Student: The target is a GIY-YIG domain-containing protein from Sulfolobaceae: MKGYIIVFNCKKGEVIIKSKIFPIKEGYYVYVGSCGLYCDKRISRHFSKEKRKKHWHIDYLSELCEPLFAIVLPQQEKEIAKLLSEFDYVKGFGSTDDNENPSHLFRVSLISLLNLIRGISE

The starting antibody Fv, with VH and VL each numbered sequentially, is: VH: QVQLVQSGAEVKKPGASVKVSCKAFGYTITNSIIHWVRQAPGQGLEWVGWILPRIGRTNYAQKFQGRVTMTRDTSISTAYMELSRLRSDDTAVYYCARGDPVELNLDIWGQGTMVTVSS VL: DIQMTQSPSSVSASVGDRVTIACRASESVLLAVNWYQQRPGKAPQLLIYAASTLQSGVPSRFSGSGSGTDFTLTINSLQPEDFATYYCQQNFNGRYTFGGGTKLEIK

This is the structural model for those sequences.
């Protein structure tokens, strides 16, 4: 399965999912996900203005965060999450099936993210 | 105010090991990477590696792979660097530094720990 | 590993002078270059990150520029407290590399 990242611009607040509270600071965030044959449909769902039933943790970000862009990567989701481990992260967000990484949602600067994107593409 | 305080100077013989501590004050150590950087007398800065204290993940410079072990005790906000099979050219001041969790620069530095390796 | 080459290794200058220090990466590091000042007997201090962003509390006479492989640190109107050694450092690929340093001496 190919991994992808989606970059968000977020307002300060909280995302609440089934009584769990995920604090969000103002700034840029990167969410790490995976997709199979339907990457374009999976990714485009998160940029849609249509109201949809929320299925994944990322779906709840739309209340605080505006999606900016997405990149499909050759690495798998867990590998990308490991590469982002130097960044501040939202503990437990989107990582239910990832015992190795503490999160799939990271707070970044755009410059540091651009450096990461360059390093991944090499 | 945010501060990193390191253990005192050490004198070791070749072949021994040394363990340097770095205690964080004014912030929760699990919120950032801790780097280790050394400086031999009269020489420049050399990156040794980093540890992510929340989960214990490490990344070592290739030169130190197999000789360095970085650990932490989050209950006392302390990171450790252990260097084994010491040689005379390991004589240096060893610094710990906080990695900024967004910009990934080294924004807060400890005072340094002199490690002298001599026979 | 990415090599960072600083030049010059030392420079002598007078108070009030403009000093420029160069740093070259062996391969592109985009904007992932930081600059540190180390006064004699002290730990390094962050001056500039992301090539050109001034750290909070650093005087505006310091500036950084460059991208890719070629970077510079400039000190305008040198002050006595600027006597120190300056290091560039890349953080592009999760492995950190310092330049060899530039010692700034006051004439």

Tutor: All structures and binding outcomes here are predictions, with no experiments behind them.

Student: What does VL L30F do to affinity for the target?

Tutor: It raises predicted affinity and becomes the baseline. In CDR-L1, Leu30 rests against the target's helical Leu114 and Asn115, while Phe30 keeps only Asn115 in this model. An aromatic ring may cover that surface better, but the contacts alone don't explain the gain.

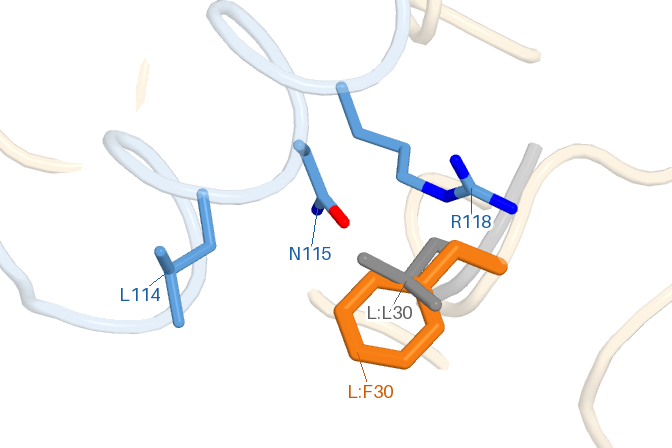
VL L30F, with the old side chain gray, the new one orange, and target Leu114, Asn115 and Arg118 blue. Each close-up shows one of several predicted models, with close polar atoms joined by dashes; a bond that most other predictions lack is treated as absent in the text.

Student: What do VH P101R and VL L31P together do to the interaction?

Tutor: They are predicted to tighten it, and both carry forward. In CDR-H3, Arg101 keeps proline's packing and backbone hydrogen bond with target Asp88. It adds packing against target Glu86 and Phe87, and hydrogen bonds to the backbone from Ser85 to Phe87. VL Pro31 touches target Ile111, as leucine does. Arginine's reach and hydrogen-bond donors plausibly suit the target loop, though this design cannot separate the two mutations.

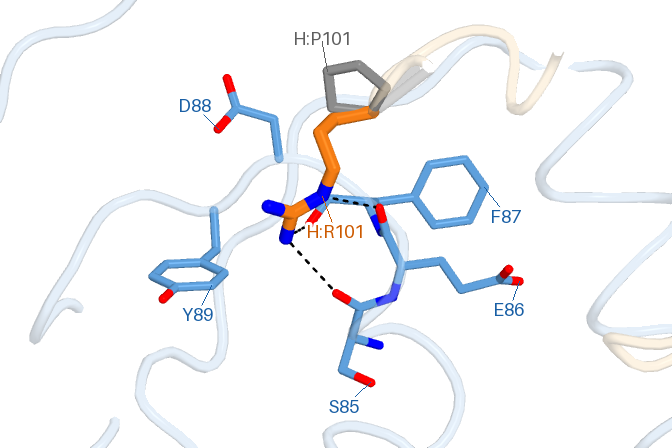
VH P101R beside the target stretch from Ser85 to Tyr89.

Student: What outcome would you anticipate from VH R54N?

Tutor: A predicted improvement, which joins the baseline. Both CDR-H2 residues lie against target Tyr89 and hydrogen-bond to it, but arginine also puts a positive charge near target Lys91. Relieving that repulsion probably helps, even though some CDR-H3 hydrogen bonds drop out.

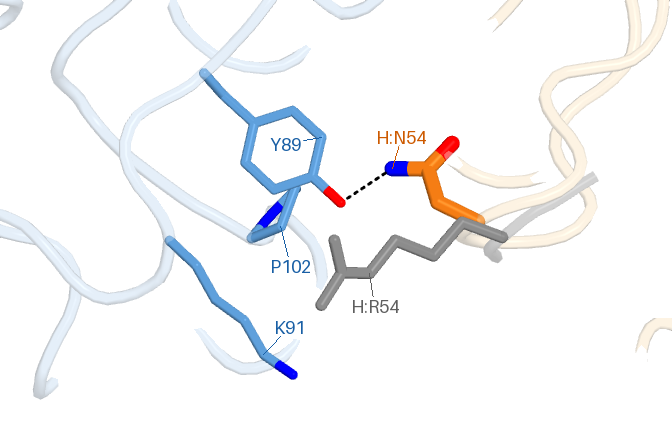
VH R54N with target Tyr89, Lys91 and Pro102.

Student: Is the VH L52S design predicted to be the better binder?

Tutor: No, it is predicted comparable, so Leu52 stays. This CDR-H2 leucine covers target Ser85 and Glu86, whereas serine hydrogen-bonds to the backbone of Ser85. The polar contact may offset the lost packing.

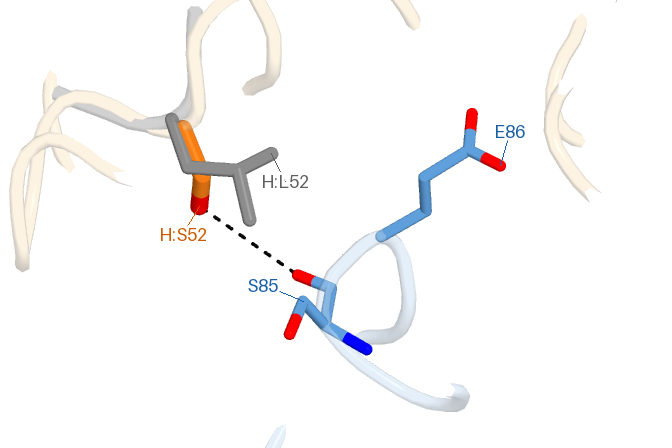
VH L52S with target Ser85 and Glu86.

Student: What does VH R101L do to affinity?

Tutor: It sharply reduces predicted affinity, and the baseline stands. Arginine lies along target Glu86 to Asp88 and hydrogen-bonds to the backbone of Ser85. Leucine's shorter, branched side chain cannot donate such a bond, which may matter, but the variant has no reliable placement from which to read new contacts.

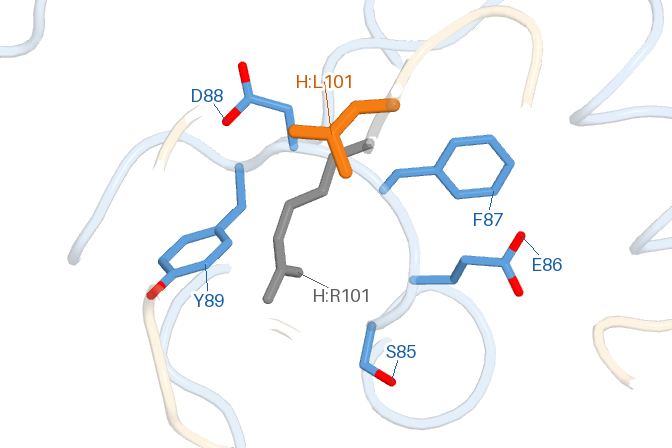
VH R101L alongside target Ser85 through Tyr89.

Student: How does combining VH R101D and VH L104V affect the interaction?

Tutor: It greatly loosens the modelled interaction, so neither is kept. The binding geometry is uncertain. Aspartate would bring negative charge toward target Glu86 and Asp88, and valine might fall short of target Glu86, Phe87 and Ser112, which VH Leu104 reaches. Either mutation, or both, could be responsible.

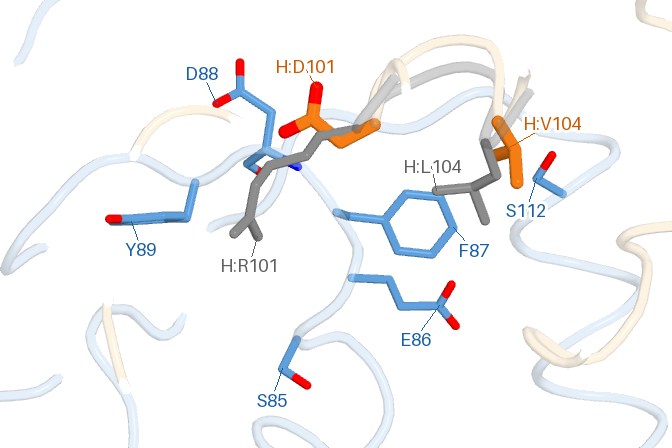
VH R101D and L104V laid onto the baseline's pose, with target Ser85 through Tyr89 and Ser112.

Student: What would you expect from VH L104P?

Tutor: A steep decline in predicted binding, so Leu104 remains. Proline would shorten the side chain that meets target Glu86, Phe87 and Ser112, and could bend CDR-H3 by restricting its backbone. That is inference, since the variant cannot be positioned with confidence.

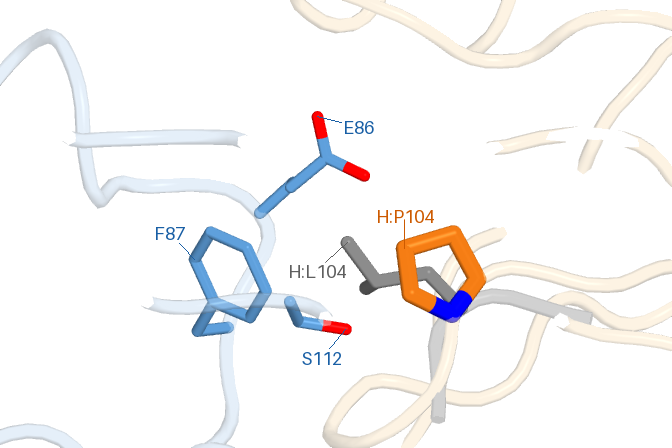
VH L104P with target Glu86, Phe87 and Ser112.

Student: Is VH E103D predicted to bind better?

Tutor: No, about the same, and the baseline keeps Glu103. Both residues hydrogen-bond to target Ser112 through their own backbone, which may be why shortening this CDR-H3 side chain matters little.

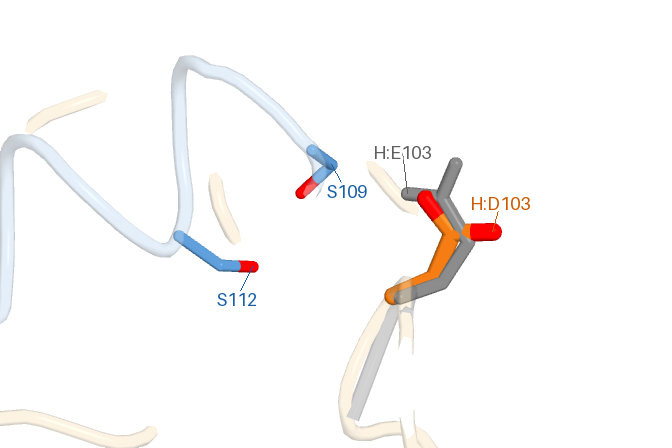
VH E103D near target Ser109 and Ser112.

Student: What happens to affinity with VL E27H?

Tutor: Predicted affinity is essentially unchanged, so Glu27 stays. This CDR-L1 glutamate sits near the similarly charged target Glu122. Histidine removes that pairing but finds no stable contact of its own. Apparently not every nearby like charge is costly.

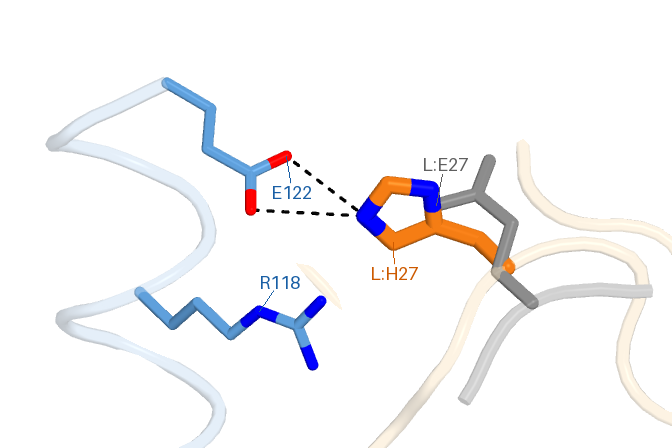
VL E27H near target Arg118 and Glu122.

Student: Say what VH R101N does to the interaction.

Tutor: It loosens the predicted interaction and is not kept. Asparagine preserves packing with target Phe87 and Asp88, along with the backbone bond to Asp88. It loses arginine's contacts with target Ser85 and Glu86, and VH Leu52 loses both neighbors too. Alongside the leucine result, this suggests that the position needs length and hydrogen bonding together, perhaps helped by positive charge.

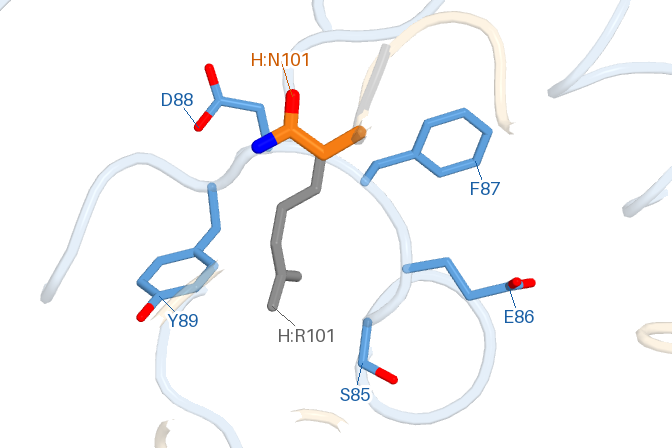
VH R101N beside target Ser85 through Tyr89.

Student: What would you anticipate from VH L52K with VL S28Y?

Tutor: A large drop in predicted binding, leaving the baseline as it is. VH Leu52 sits against target Ser85 and Glu86, and the backbone of VL Ser28 hydrogen-bonds to target Arg118. Lysine may be hard to bury, or tyrosine too bulky, but without a trustworthy pose or separate designs, neither can be singled out.

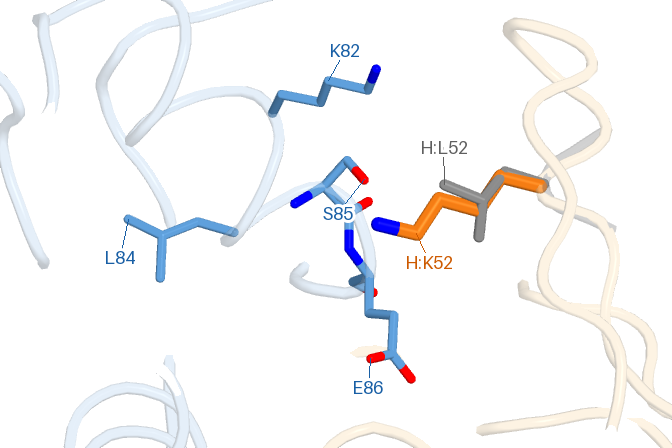
VH L52K laid onto the baseline's pose, with target Lys82, Leu84, Ser85 and Glu86.

Student: Is the design with VL F92Y and VL N93Q predicted to be better?

Tutor: No, it is predicted comparable, and neither carries forward. In CDR-L3, Tyr92 retains phenylalanine's contacts with target Asn115 and Arg118 but not Gly119. VL Gln93 touches that glycine just as asparagine does. The target helix seems to tolerate this conservative pair.

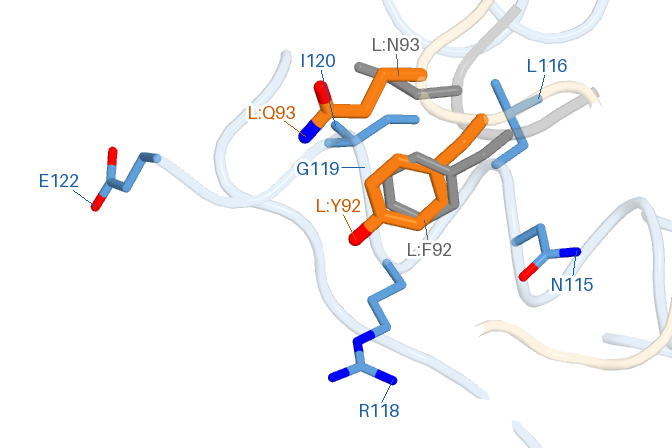
VL F92Y and N93Q with target Asn115, Arg118, Gly119 and their neighbors.

Student: What does VH N54D do to affinity?

Tutor: It leaves predicted affinity about level, so Asn54 stays. Aspartate keeps the same packing and hydrogen bond with target Tyr89. Avoiding positive charge here appears to matter more than supplying a negative one.

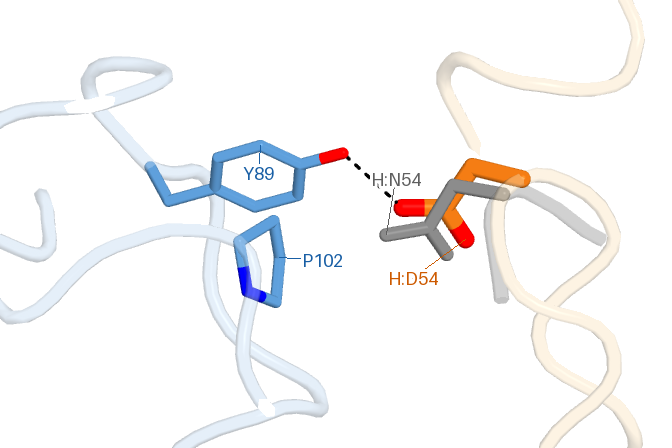
VH N54D with target Tyr89 and Pro102.

Student: How does VH I33T change the interaction?

Tutor: It is predicted to loosen it, so Ile33 remains. This CDR-H1 isoleucine presses against target Glu86, which the smaller, more polar threonine only grazes. CDR-H3 gains hydrogen bonds, but they apparently don't compensate. Even a charged residue like glutamate has carbon atoms that offer a surface for nonpolar packing.

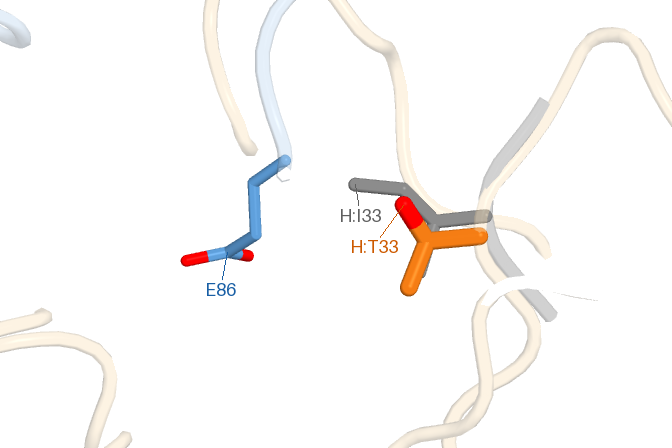
VH I33T beside target Glu86.

Student: What outcome would you expect from VH L104S?

Tutor: A large decline in predicted binding, and the baseline keeps leucine. Serine scarcely reaches target Glu86, Phe87 and Ser112, all of which leucine contacts, and VH Trp50 loses its hydrogen bond to Glu86. Since serine lacks proline's backbone restriction, lost hydrophobic bulk is a plausible cause common to both.

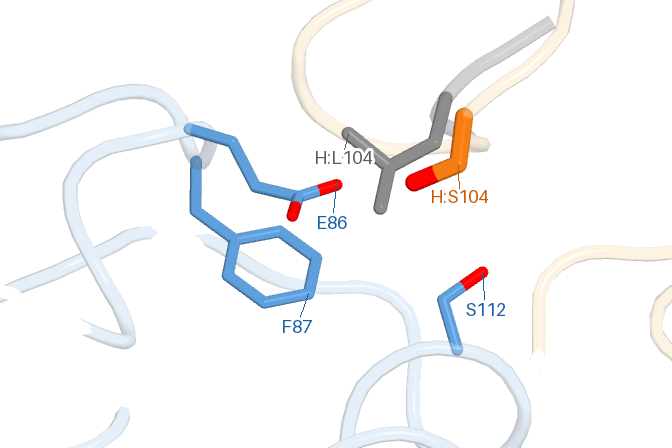
VH L104S with target Glu86, Phe87 and Ser112.

Student: Which design ranks best overall?

Tutor: The one carrying VH R54N and P101R with VL L30F and L31P, predicted to bind far better than the start: VH: QVQLVQSGAEVKKPGASVKVSCKAFGYTITNSIIHWVRQAPGQGLEWVGWILPNIGRTNYAQKFQGRVTMTRDTSISTAYMELSRLRSDDTAVYYCARGDRVELNLDIWGQGTMVTVSS VL: DIQMTQSPSSVSASVGDRVTIACRASESVFPAVNWYQQRPGKAPQLLIYAASTLQSGVPSRFSGSGSGTDFTLTINSLQPEDFATYYCQQNFNGRYTFGGGTKLEIK

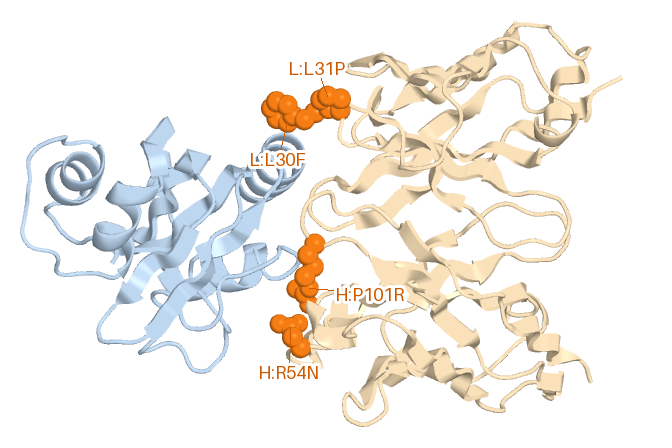
The whole final complex, with the target pale blue, the binder pale orange, and side chains that differ from the start as orange spheres.

Student: What does this target want from a binder?

Tutor: The predictions favor a close fit around the target loop from Ser85 to Tyr89. That means a long hydrogen-bond donor, arginine, at VH 101, and hydrophobic bulk from VH Leu104 and Ile33. VH Trp50 and VL Tyr96 also hydrogen-bond to target Glu86, though no mutation tests them. At VH 54, asparagine or aspartate meets target Tyr89 without placing positive charge near Lys91.

Along the target helix, the predictions favor phenylalanine over leucine at VL 30 and accept either aromatic residue tried at VL 92. They also tolerate serine at VH 52, aspartate at VH 103 and histidine at VL 27. They argue against shortening VH Arg101, shrinking VH Leu104 or Ile33, and pairing lysine at VH 52 with tyrosine at VL 28.